Side-chain changes in a minibinder against a Pseudomonadota toxin

A helix-borne tyrosine, with acidic and aromatic neighbours, is the landmark of this site on the target, a toxin from Pseudomonadota. The binder is a helical protein of 93 residues. All structures and binding effects here are computed, so take them as plausible guesses rather than measurements.

Target sequence: MKKLSLRITKVADQDLDDLYTEGFTTWGEAQADRYYDGLLERFERICEHPKMYPAVDDIREGYRRSVYEKHAIYYVVEGEAVEIRAVVKYQDVGSRL

Starting binder: SEQLARETAALTRELMTLYYKSNFYKKLVERGKPFDAAKVQRDLTAEFERAKATFEEVHARLEDEQARRDLLATFERAERALQEFIRLVAENS

Backbone model:
């Protein structure tokens, strides 16, 4: 099974910072750890099966969306890489693209 | 002071974010998942050095001993997580 490399844009990196901050301040360390382990597993699944999750070309050409729990992960497939473009609360999609 | 409390809380959030990000990428290394580890290491190290400078300034101004110990412990957690990531990248290079 071919695994694409993972890249994260500066915008998505900021989104992850926000997610980490909210997680440990809201849920405490143990529950935050479980959430982030699941997020990691989702990123791995995206890299293993990049076309498993729906294309959302109507939002932005070439984008795909994987919904993990309370967050939507927006990504593109570029050559040998998956590039994470945004990680946003599920109902905030229009303002981040 | 109220400003110092806000600075301490913001720094704590920044350090915990570095802790979680370092652990996230460490797990990718452990699982053999490809990514640009050199770039991530440079970026996380730069973030840590900025946080370290802020930590030294804020920690020196805190008078409450429990707050000083708590902030130091948080800083050390973030530092250890980053160093472990760096070590694993080197071992898997």
């Amino acid at each position: 099974m071919k695994k694409l490399s993972l890249r994260i844009t500066k915008v998505a990196d900021q989104d992850l910072d926000d997610l980490y901050t909210e997680g440990f301040t809201t849920w405490g360390e143990a529950q935050a750890d479980r959430y982030y382990d699941g997020l990691l597993e989702r990123f791995e699944r995206i890299c293993e099966h990049p076309k498993m999750y729906p294309a959302v070309d109507d939002i932005r050409e070439g984008y795909r969306r994987s919904v993990y729990e309370k967050h939507a992960i927006y990504y593109v497939v570029e050559g040998e890489a998956v590039e994470i473009r945004a990680v946003v609360k599920y109902q905030d999609v229009g303002s981040r693209l | 002071s109220e400003q110092l409390a806000r600075e301490t809380a913001a720094l704590t959030r920044e350090l915990m974010t570095l802790y979680y990000k370092s652990n996230f990428y460490k797990k990718l290394v452990e699982r053999g998942k490809p990514f640009d580890a050199a770039k991530v290491q440079r970026d996380l190290t730069a973030e840590f050095e900025r946080a370290k400078a802020t930590f030294e300034e804020v920690h020196a101004r805190l008078e409450d001993e429990q707050a000083r110990r708590d902030l130091l412990a948080t800083f050390e957690r973030a530092e250890r997580a980053l160093q472990e990531f760096i070590r694993l990248v080197a071992e898997n290079s």

That tyrosine is target Y20. The binder lays its first helix across it, and the following loop runs beside a target strand. Each variant is made from the best design so far and compared with it, and changes always refer to the binder.

1. The short version for T17R with T74S: likely worse binding. Binder T17 touches target D17 and Y20 and hydrogen-bonds to T21, whereas the arginine reaches target D33 and D37 in a shifted pose. Its salt bridge to D37 may not repay the packing lost elsewhere. Binder position 74, in the third helix, has no lasting contact either way.

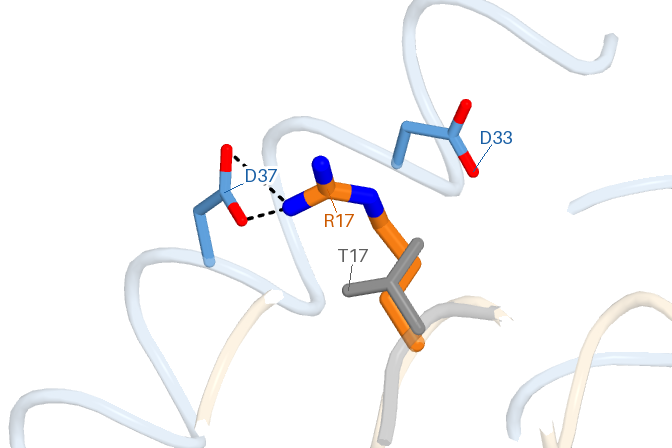
T17R near target D33 and D37, with the old binder laid onto the new pose, the old side chain gray, the new one orange and target residues blue. The close-ups each come from a single predicted structure, whose polar contacts are dashed; only those that persist from model to model count as bonds in the text.

2. Now, when it comes to P34Y, predicted binding gets worse. This loop position keeps its backbone hydrogen bond to target L6 but stops touching target S5, and binder K33 loses its salt bridge to target E48. Proline's rigidity may help shape the loop against the strand.

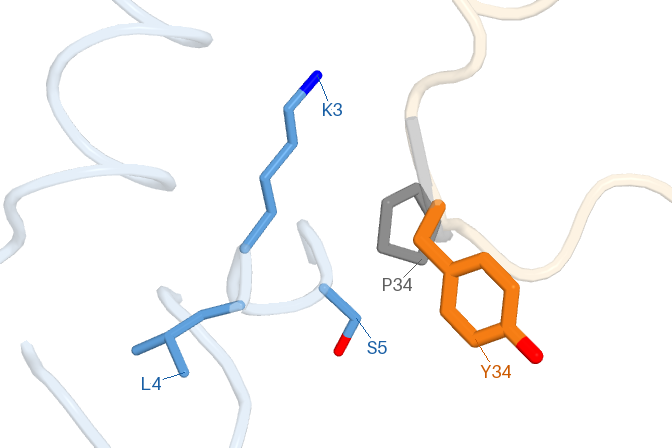
P34Y beside target K3, L4 and S5.

3. As long as Y20H and D36N are included, the binder is predicted to outbind the starting design. Binder Y20 lies against target Y20, F24 and Y36, while the histidine keeps Y36 and hydrogen-bonds to target D33 and D37. Binder loop residue 36 only grazes the strand before and after. The new bonds could help, as could shedding a negative charge near an acidic target. Both changes carry forward.

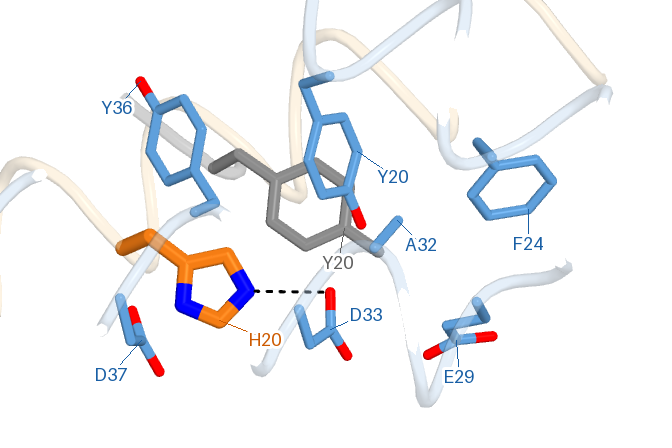
Y20H among target Y20, F24, D33, Y36 and D37.

4. The short version for K21Y with L28H: likely much worse binding. Binder K21 forms salt bridges with target D13 and D17, and binder L28 touches target E44. The variant cannot be placed reliably, so its contacts are unknown, but losing the lysine's charge is a reasonable suspect.

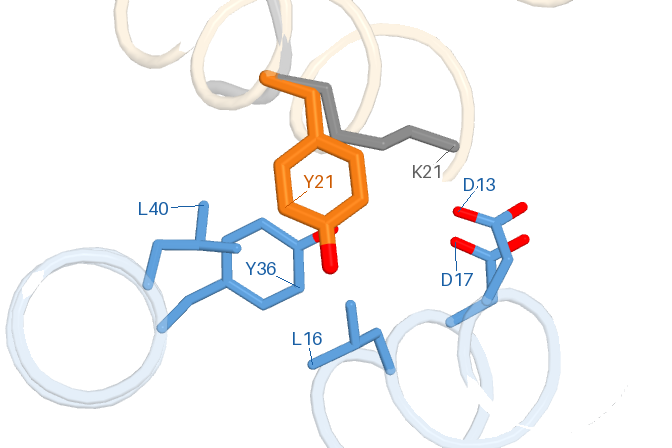
K21Y laid onto the earlier pose, near target D13, D17 and Y36.

5. When it comes to K21W alone, predicted binding gets far worse, again without a dependable pose. Tryptophan offers plenty of surface but cannot pair with the charges of target D13 and D17, which suggests that bulk is no substitute for lysine here.

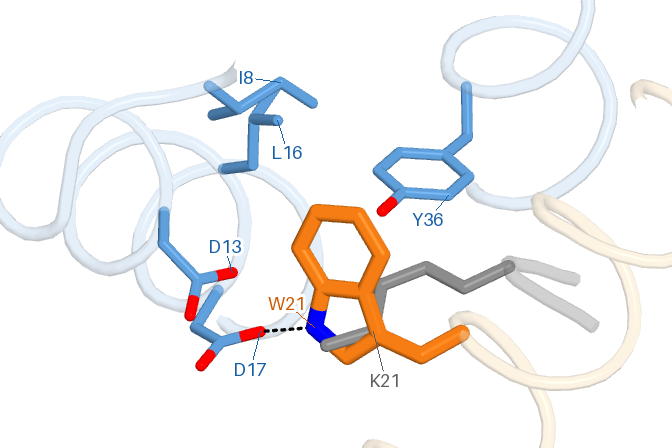
K21W near target I8, D13, D17 and Y36.

6. With H20N included, the binder is expected to fall far short of the best design so far. Histidine both rests against and hydrogen-bonds to target D33 and D37, and also touches Y36. Asparagine can donate hydrogen bonds too, but perhaps lacks the reach and ring surface. No trustworthy arrangement emerges to check this against.

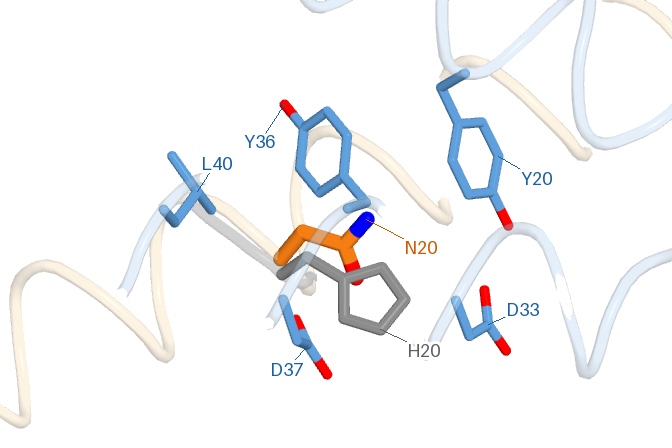
H20N laid onto the earlier pose, near target D33, Y36 and D37.

7. The short version for T17R with K33V: likely better binding. The pose shifts, and binder residue 17 trades contact with target Y20 and Y36 for a salt bridge to target D17. In the loop, valine gives up the lysine's bridge to target E48, keeps E44 and adds nonpolar contact with L6. T17R also appears in variant 1, so its setting or the valine may make the difference. Both changes carry forward.

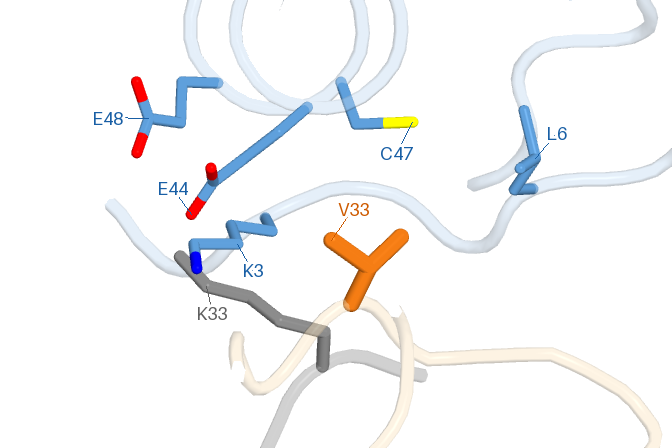
K33V among target K3, L6, E44, C47 and E48.

8. Now, when it comes to K21S, modelled binding gets far worse. Serine hydrogen-bonds to target D13, in place of the lysine's salt bridges to D13 and D17. Binder R17 and R77 also lose their bridges to target D17 and E29. A short, neutral polar group is apparently not enough for this acidic pair.

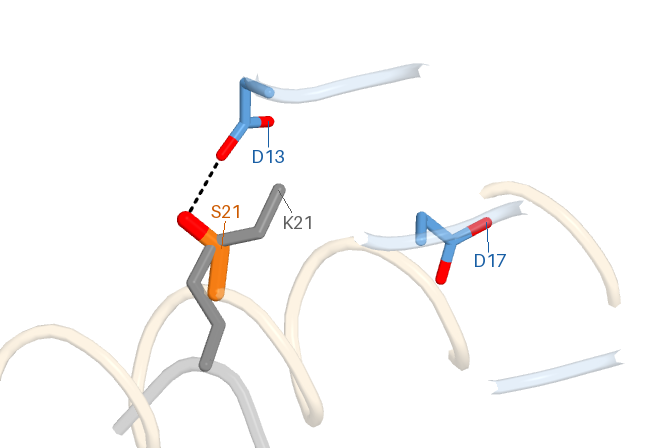
K21S facing target D13 and D17.

9. As long as H20Y is included, the binder is predicted to outbind the best design so far. Since the shift in variant 7, the histidine touches only target Y20. Tyrosine spans target Y20, F24 and Y36 and hydrogen-bonds to D33, so it seems to fill this aromatic patch better in the present pose. The change carries forward and undoes part of variant 3, a reason to revisit positions after a binder moves.

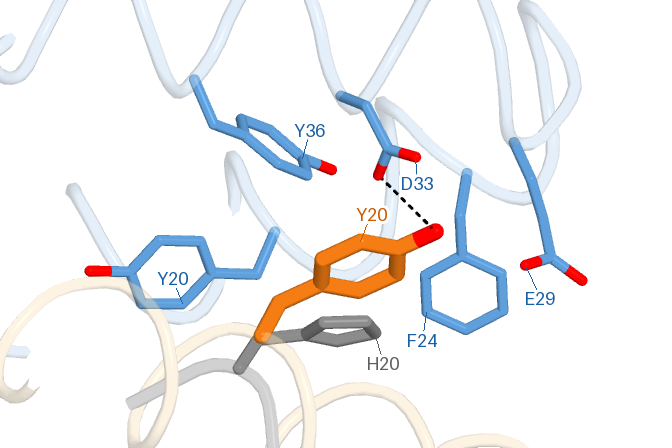
H20Y among target Y20, F24, D33 and Y36.

10. The short version for K27Y with V33I: likely much worse binding. Binder K27 pairs with target D37 and leans on L40, while binder V33 meets target L6 and E44. The variant sits differently, with the tyrosine just brushing target T21 and the isoleucine finding no regular partner. The lost salt bridge is a plausible cause, though neither change is tested alone.

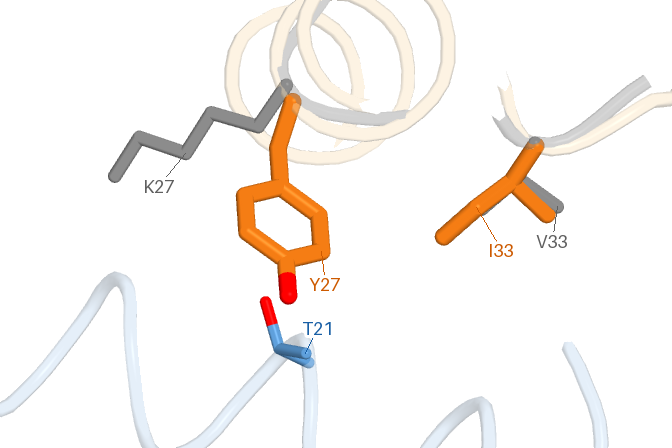
V33I and K27Y with target T21, the old binder laid onto the new pose.

11. When it comes to K21L with R77T, predicted binding drops sharply, and the binder's placement becomes uncertain. Leucine cannot pair with target D13 and D17, and threonine cannot reproduce the third helix's salt bridge to target E29. The other changes at binder K21 suggest that its loss could be enough, leaving the cost of R77T unclear.

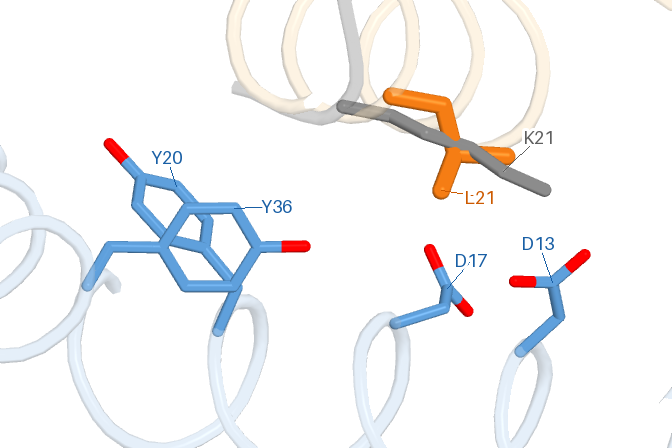
K21L near target D13, D17, Y20 and Y36.

12. With R13K and K21E included, the binder is expected to trail the best design so far by a wide margin, and it has no reliable pose. Binder R13 lies against target T21 and F24, and lysine at least preserves its charge. Glutamate at binder position 21 would face target D13 and D17, so repulsion is the likelier problem.

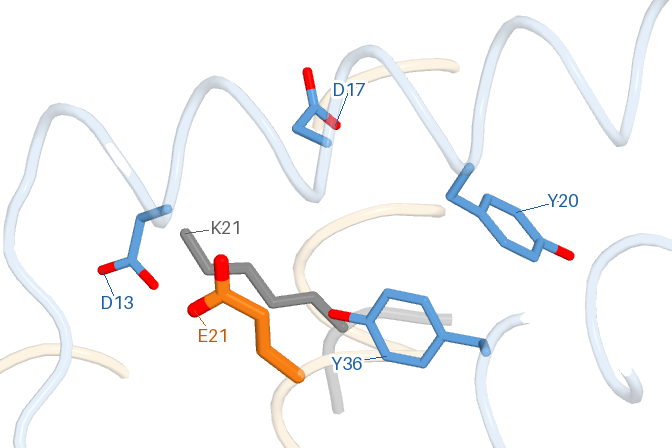
K21E near target D13, D17, Y20 and Y36.

13. The short version for E14D with R17I: likely no real change in binding. Binder residue 14 has no persistent contact in either form. Isoleucine loses the arginine's salt bridge but still touches target D17 and Y20, and binder E47 no longer sits close to the like charge of target D17. Packing may thus count for more than charge at binder position 17. Neither change is kept.

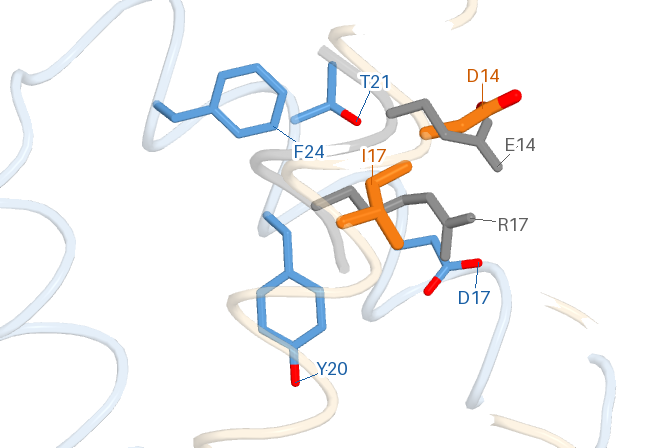
R17I and E14D with target D17, Y20, T21 and F24.

14. Now, when it comes to R17I with V33F, predicted binding gets worse. Phenylalanine keeps the valine's partners and adds target K3, F43 and C47. However, binder residue 17 loses its salt bridge and target Y20, binder F24 loses target Y20 and L39, and binder Y25 loses target I8. Since R17I is tolerated in variant 13, the large ring may be gaining its contacts at the first helix's expense.

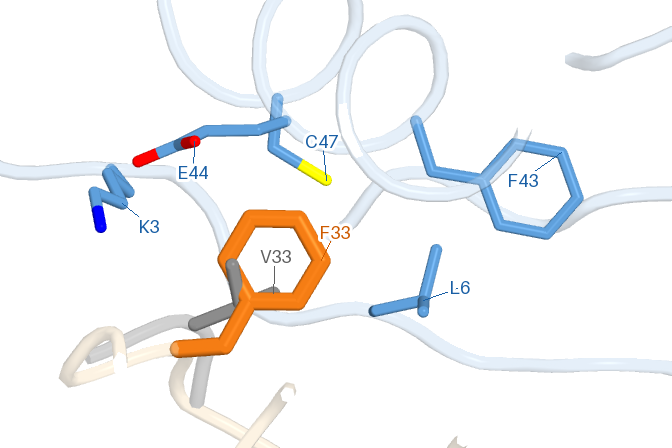
V33F among target K3, L6, F43, E44 and C47.

15. As long as F24V is included, the binder is predicted to badly underperform the best design so far. Binder F24 nestles among target Y20, L39, L40 and F43. Valine ends up by target Y20, T21 and F24 in a different pose. It is probably too small to cover the hydrophobic patch that seats the helix.

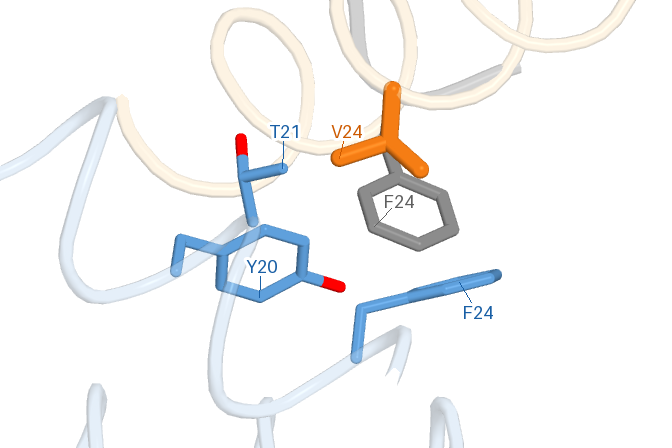
F24V near target Y20, T21 and F24, the old binder laid onto the new pose.

16. The short version for R17N with R77H: likely worse binding. Asparagine still touches target D17 and hydrogen-bonds to T21, but gives up the salt bridge and the contact with target Y20. Histidine loses the arginine's bridge to target E29. Either loss could contribute, as could the reduced packing around binder F24.

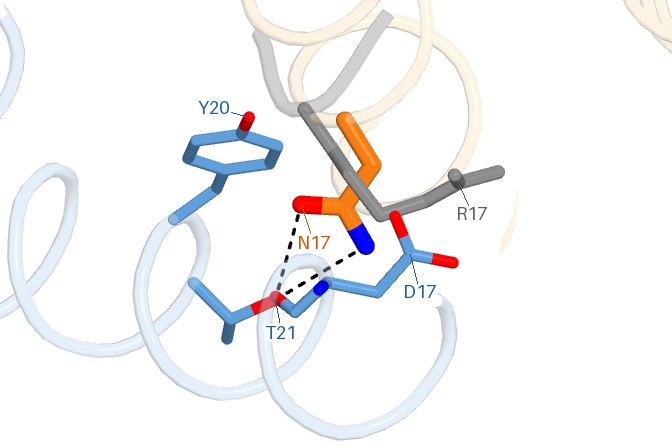
R17N beside target D17, Y20 and T21.

17. When it comes to M16F with R31A, computed binding gets far worse. Binder R31 pairs with target E44, rests on L40 and makes a backbone hydrogen bond with K3, none of which survives with alanine. The binder docks differently, with its residue 16 moving from target F24 to L6, I8 and L40. The cause could be a lost anchor, a new ring that favors another patch, or both.

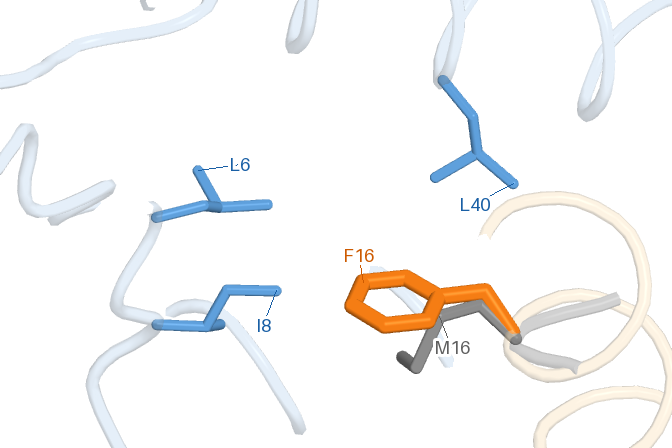
M16F near target L6, I8 and L40, the old binder laid onto the new pose.

18. With R17H and Y25V included, the binder is expected to fall far below the best design so far. Histidine hydrogen-bonds to target T21 but makes no salt bridge to D17, and valine loses the tyrosine's contact with target I8. Binder K21 and F24 also lose touch with target Y20, which hints at a less snug fit along the helix.

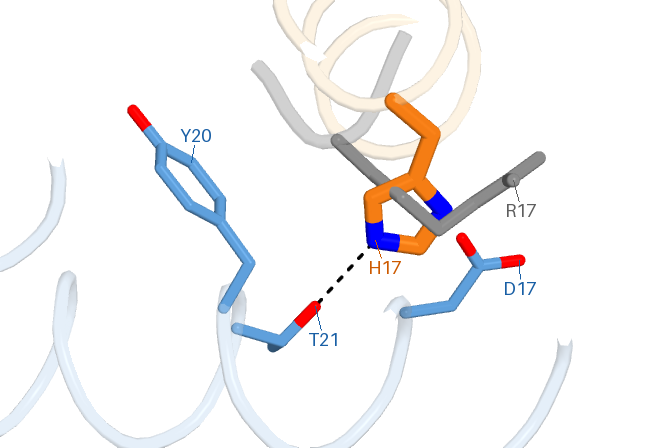
R17H beside target D17, Y20 and T21.

19. The short version for R13K with R31A: likely much worse binding. The binder adopts another pose, its residue 13 leaving target T21 and F24 for L40 and E41, and the alanine holds none of the arginine's contacts. R31A is shared with variant 17, which points toward it without isolating it.

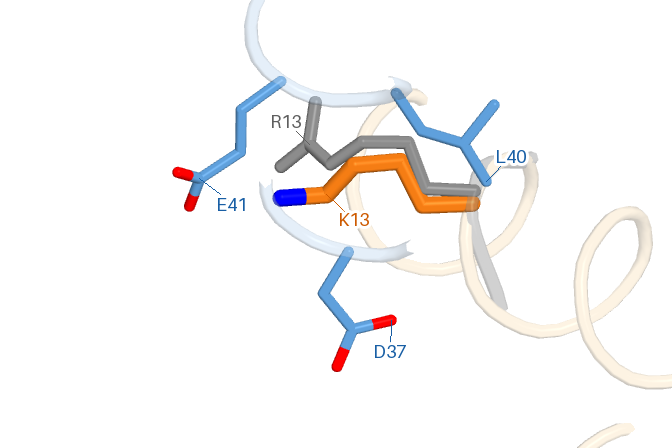
R13K near target D37, L40 and E41, the old binder laid onto the new pose.

The best design overall is variant 9, which differs from the start by T17R, K33V and D36N. It is predicted to bind far better than the start, with a confidently modelled interface.

Final binder: SEQLARETAALTRELMRLYYKSNFYKKLVERGVPFNAAKVQRDLTAEFERAKATFEEVHARLEDEQARRDLLATFERAERALQEFIRLVAENS

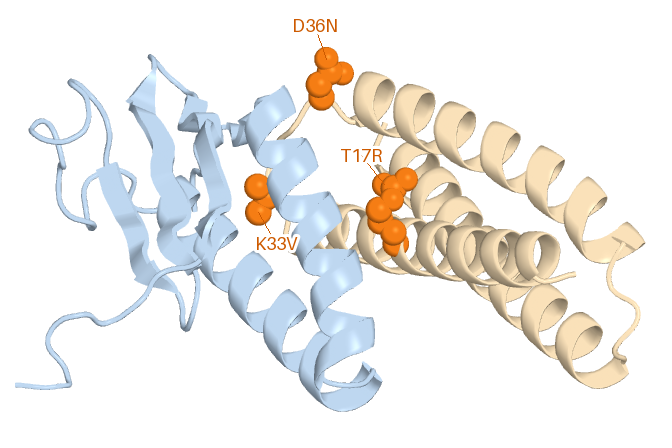
The final complex, with the target pale blue, the binder pale orange and the side chains that differ from the start as orange spheres.

So what does this target want? The predictions favor a helix that offers positive charges to the target's acids and aromatic rings to its hydrophobic patches. The clearest cases are lysine at binder position 21 for target D13 and D17, phenylalanine at binder 24 for target L39, L40 and F43, and, in the final pose, tyrosine at binder 20 for the aromatic cluster around target Y20. In the binder's loop, they prefer proline to tyrosine at 34.

Paired changes give less direct support for keeping binder Y25, K27, R31 and R77, along with a compact valine at 33. Binder position 17 appears to accept arginine or isoleucine. The predictions argue against neutral or acidic residues at binder 21, shrinking its aromatic side chains, stripping away the charges that face target D37 and E44, and adding loop bulk that costs the helix its packing.